Biochemist: The target is a DUF7673 domain-containing protein from Methylococcaceae, possibly just one domain of it: MNNPTLARAPVDALLQQLFDFDTERQAATEAGIPALIRLAEVADRDTGQANTVRCFLLGLYNGYHFPFNLVRLRGLDKVLFDDCVAVLTLDARATAKEIHQYLGDGGDRFVRWAQGGAA

The starting design is an 89-residue minibinder: GIADLVALAREGKALAEGGEEEGLVAAILIAVKLLKIIDEMPFPDPPEDLSDYPEPQTEEDREMYELINANIELRRAAVEAAEAWRASQ

Where do they meet?

Structural biologist: Binder helices 2 and 3 lie against target V11, L14, L15, L18, F19 and F21. Helix 3 also reaches the target loop from T95 to E98, while the binder's connecting loop meets target N62, Y64 and H65. The structures are predictions, and every binding outcome is computed from them, not measured.

Biochemist: In round 1, is the P46→W variant a poorer binder than the start?

Structural biologist: Yes, it is predicted to be far poorer. The loop proline only grazes target Y64, and with tryptophan the binder has no reliable placement, leaving no contacts to interpret. The start remains our baseline.

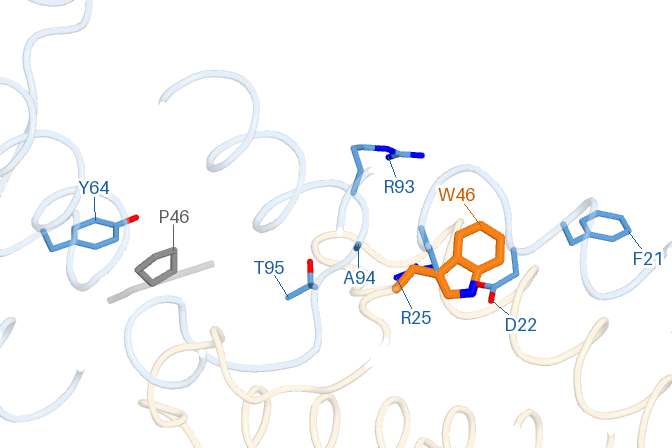
P46→W, overlaid on the starting pose near target F21, Y64 and T95, with the old side chain gray, the new orange and target residues blue. The close-ups each come from a single predicted structure, whose polar contacts are dashed; the text goes by what most predictions agree on, which may be fewer bonds.

Biochemist: Does V32→F + L35→Q hold onto the target as well as before?

Structural biologist: Yes, and far better in the prediction, so it becomes the baseline. On helix 2, valine touches only target L18, whereas phenylalanine reaches target L14, Q17, L18 and F21. Glutamine keeps leucine's contact with target F21 but drops D22. The ring plausibly fills a hydrophobic patch, with glutamine suiting its polar edge, though neither substitution is tested alone.

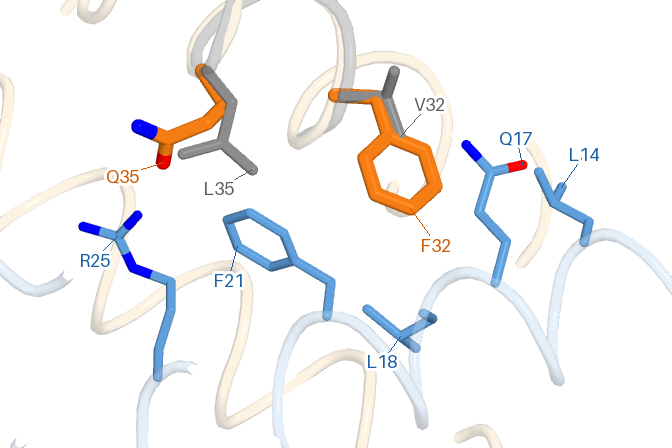
V32→F + L35→Q beside target L14, Q17, L18 and F21.

Biochemist: Does P56→F + R75→Y weaken binding?

Structural biologist: No, predicted binding looks unaffected, and the baseline stays. Loop position 56 trades packing on target Y61 for a glancing touch on Q101. On helix 3, tyrosine gives up arginine's salt bridge to target D22 and lies against target L18 and F21, which may compensate.

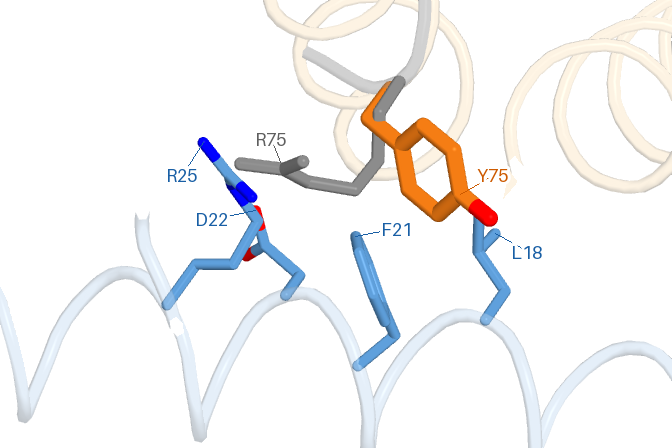
R75→Y beside target L18, F21, D22 and R25.

Biochemist: Which way does affinity move with P46→M + R76→Y?

Structural biologist: Computed affinity stays put, so neither is kept. The loop proline now rests on target N62 and Y64, while methionine only brushes Y64. On helix 3, tyrosine skims target D22 and Q26, where arginine has no steady partner.

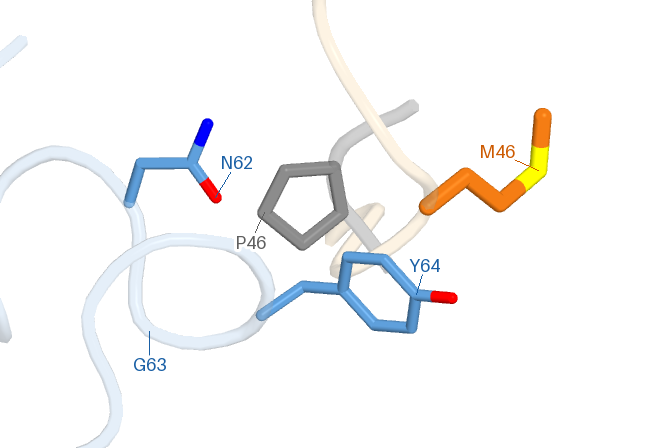
P46→M beside target N62, G63 and Y64.

Biochemist: Would Q35→A + P47→R count as affinity maturation?

Structural biologist: No, it severely erodes predicted affinity and is dropped. In the baseline, binder Q35 leans on target F21, and loop residue P47 grazes target N62, Y64 and H65. The variant cannot be placed with confidence. Lost packing or an altered loop shape could be responsible.

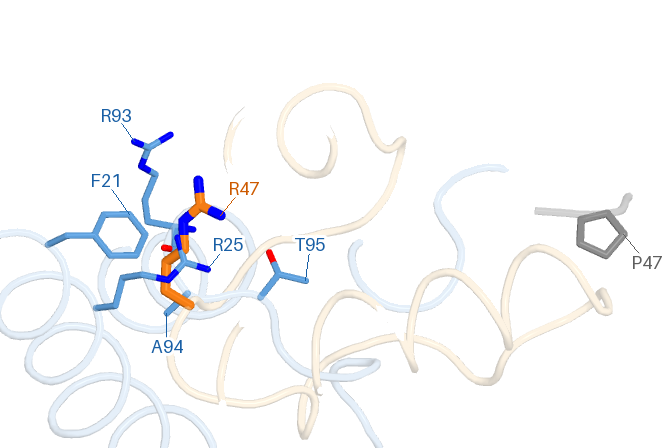
P47→R, overlaid on the baseline pose near target F21, R25 and T95.

Biochemist: Any binding benefit from L50→R + Q57→A?

Structural biologist: No predicted benefit and no harm, so the baseline stands. Leucine sits against target H65, while arginine just skims target N62. Alanine loses glutamine's faint touch on target E98. These loop side chains seem replaceable.

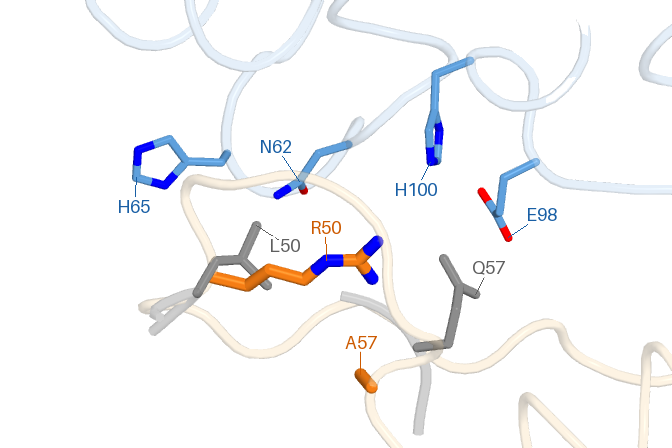
L50→R + Q57→A near target N62, H65, E98 and H100.

Biochemist: Is I28→W a poorer binder than the baseline?

Structural biologist: Yes, far poorer as modelled, and it is discarded. This helix 2 isoleucine nestles against target L14 and L18. Tryptophan keeps both, adds target Q17 and hydrogen-bonds to L14's backbone. But binder L29 and F32 lose target L14, and F32 also loses L18. The bulky ring probably crowds its neighbours off the patch.

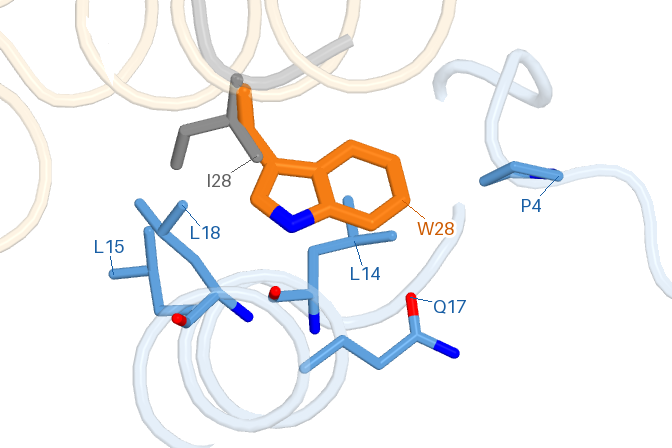
I28→W beside target L14, L15, Q17 and L18.

Biochemist: Does R75→Q still hold on as well?

Structural biologist: Yes, just as well by prediction, though it isn't carried forward. Arginine pairs with target D22 but sits near the positive target R25. Glutamine loses that salt bridge, stays on target F21 and hydrogen-bonds to R25. Losing an attraction and a repulsion may even out.

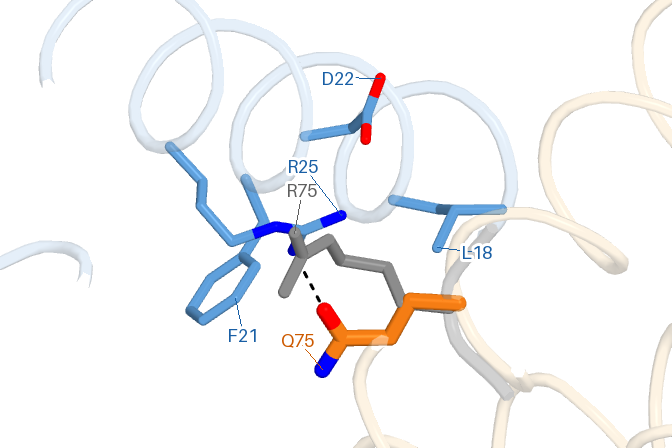
R75→Q beside target F21, D22 and R25.

Biochemist: Does E55→R + A82→S weaken binding?

Structural biologist: No, modelled binding is about the same, and neither is kept. The loop glutamate has no steady partner, whereas arginine makes a salt bridge to target E98 and a backbone hydrogen bond with target H100. On helix 3, serine touches target L15 and F19 as alanine does. The contacts don't explain why the added bonds bring nothing.

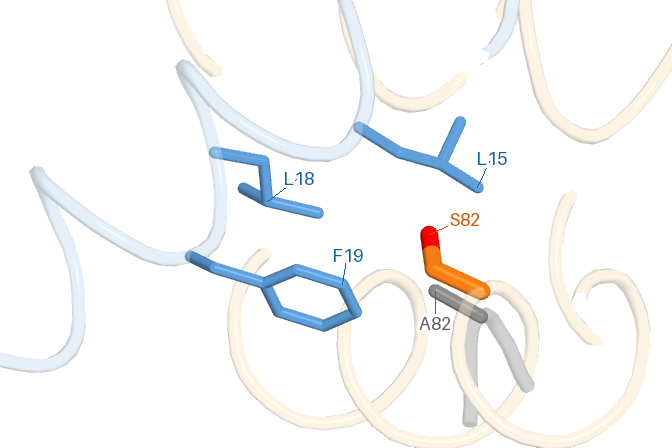
A82→S beside target L15, L18 and F19.

Biochemist: Where does affinity go with R86→F?

Structural biologist: Nowhere, in the prediction, so arginine stays. Both side chains cover target L15 and F19 from the end of helix 3. Arginine's hydrocarbon stem may already supply the useful packing.

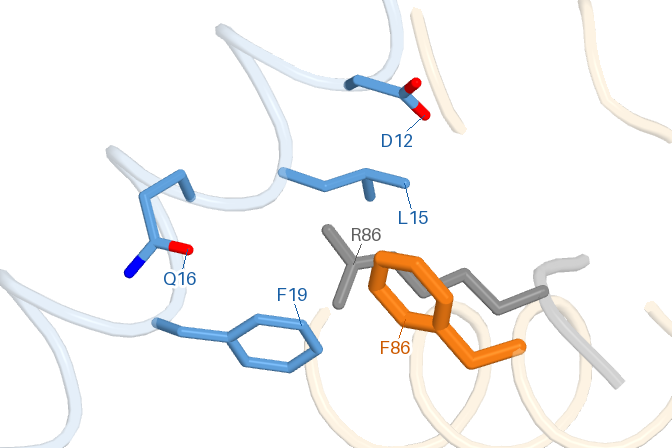
R86→F beside target D12, L15, Q16 and F19.

Biochemist: Would Y53→F + A82→M mature affinity?

Structural biologist: No, expected affinity falls sharply, and the pair is dropped. The loop phenylalanine keeps tyrosine's contact with target Y61 and adds F110, V111 and A114. Methionine keeps target L15 but loses F19, while binder F32, I72 and R75 lose packing on target F21, A96 and D22, respectively. Methionine may wedge the helices off the target, but this round doesn't isolate it.

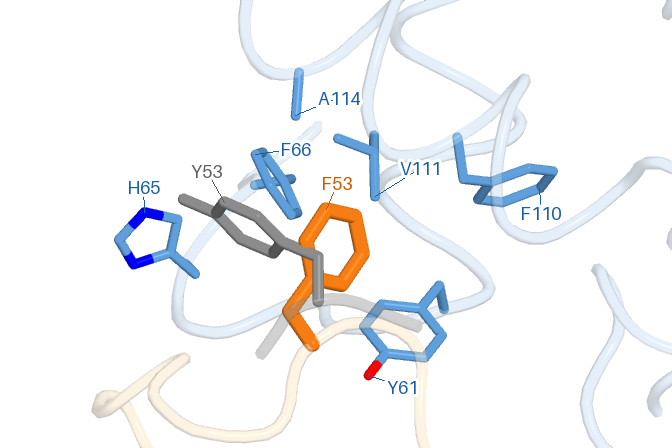
Y53→F beside target Y61, F110, V111 and A114.

Biochemist: Any benefit from Y53→V?

Structural biologist: Neither benefit nor harm is predicted, and tyrosine stays. Valine gives up target Y61 without finding another steady partner, so a ring here appears dispensable.

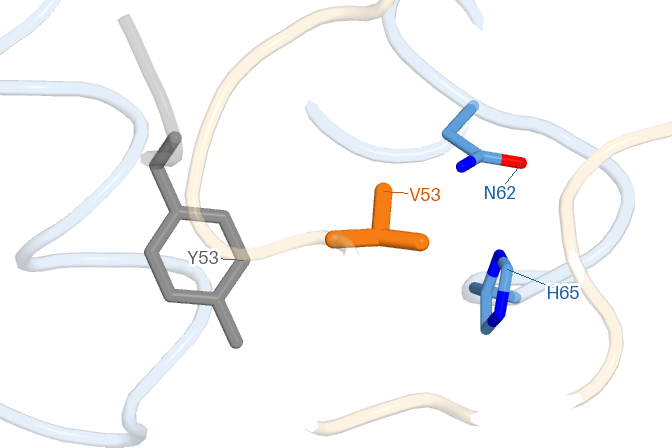
Y53→V near target N62 and H65.

Biochemist: Is E48→K + R75→Q a poorer binder?

Structural biologist: No, it is predicted to be equivalent, leaving the baseline unchanged. The loop glutamate hydrogen-bonds to target Y64 and has a backbone bond with H65, which lysine merely brushes. Glutamine again swaps the bridge to target D22 for a hydrogen bond to R25. Those original polar links look nonessential.

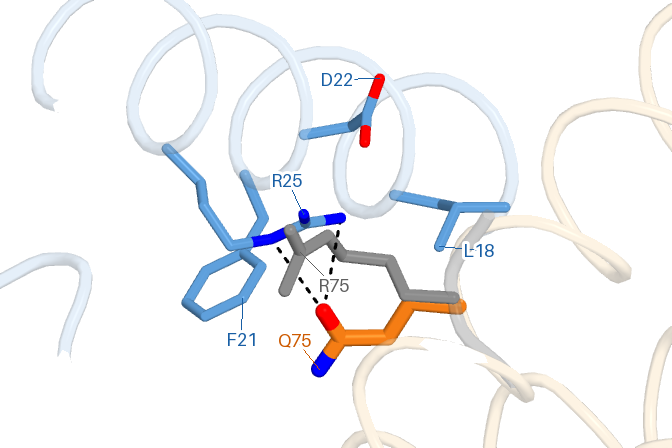
R75→Q with target L18, F21, D22 and R25.

Biochemist: Does Q57→L + R75→Q hold on as well as the baseline?

Structural biologist: Yes, equally well as computed, and neither is adopted. Loop position 57 stays peripheral, grazing target E98 and now Q101. Binder Q75 again touches target F21 and hydrogen-bonds to R25, consistent with its neutral result alone.

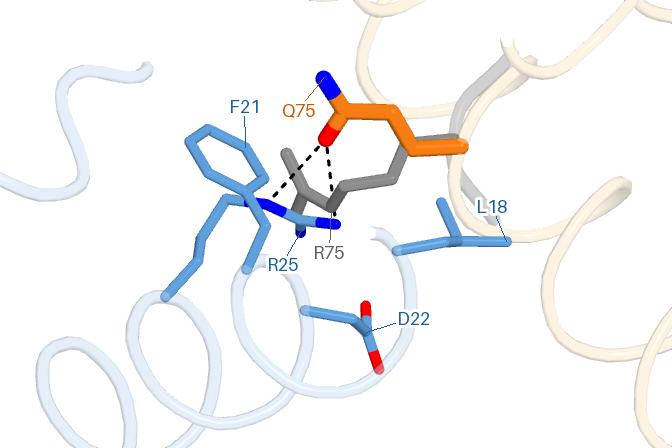
R75→Q near target F21, D22 and R25.

Biochemist: Does D61→R weaken binding?

Structural biologist: No, it strengthens predicted binding and joins the baseline. The helix 3 aspartate has no steady target contact, whereas arginine forms a salt bridge with target E98. Replacing a negative charge with a positive one near that glutamate likely helps. Placement seems to matter, since binder R55 reaches the same partner in round 9 without a gain.

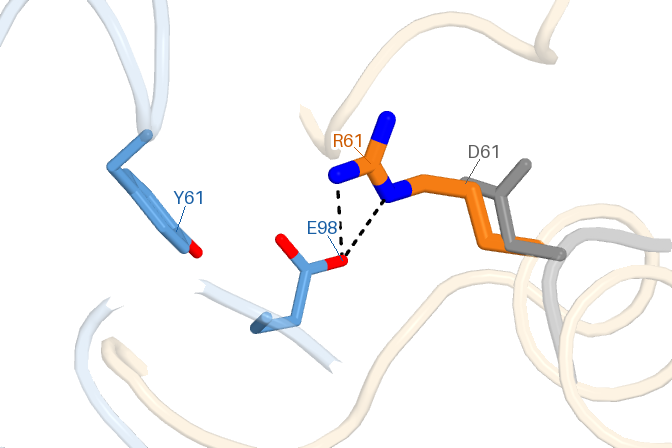
D61→R beside target Y61 and E98.

Biochemist: Which direction does affinity move with L24→S + E83→K?

Structural biologist: Steeply downward, by prediction, so both are dropped. On helix 2, serine loses leucine's light touch on target L15. On helix 3, glutamate rests on target F19, which lysine hardly reaches. Binder V25 and I72 also lose target L14 and A96, respectively. The helices may sit differently, but neither substitution can be singled out.

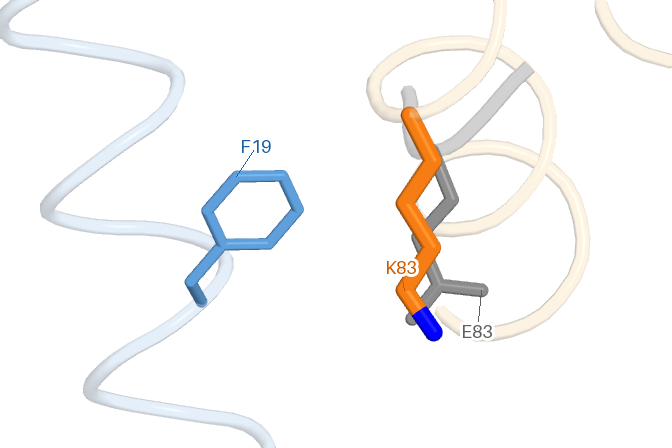
E83→K beside target F19.

Biochemist: Which design is best overall?

Structural biologist: The one carrying V32→F + L35→Q + D61→R, with a confidently modelled interface and far better predicted binding than the start: GIADLVALAREGKALAEGGEEEGLVAAILIAFKLQKIIDEMPFPDPPEDLSDYPEPQTEERREMYELINANIELRRAAVEAAEAWRASQ

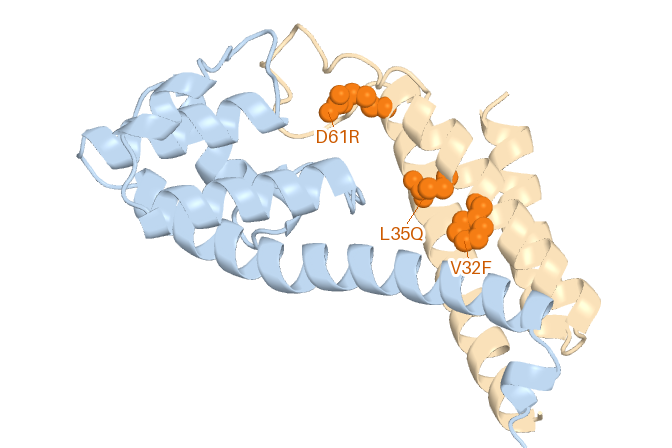
The final complex, with the target pale blue, the binder pale orange and side chains that differ from the start as orange spheres.

Biochemist: So what does this target want from a binder?

Structural biologist: The predictions favor closely fitted hydrophobic packing on the target helix from V11 to F21. That means an aromatic ring at binder position 32, accompanied by glutamine at 35, a medium aliphatic side chain at 28 and a small one at 82. They also favor a positive charge at binder 61, facing target E98. Binder V79 and W85 add packing on the target helix, and binder Y65 and N69 hydrogen-bond to target E98 and A96, though these four go untested. Binder positions 53, 75 and 86 tolerate different chemistry.

The predictions disfavor tryptophan at binder 28 or 46, along with the pairs Q35→A + P47→R, Y53→F + A82→M and L24→S + E83→K. Extra contacts seem a poor bargain when they cost neighbouring residues their packing.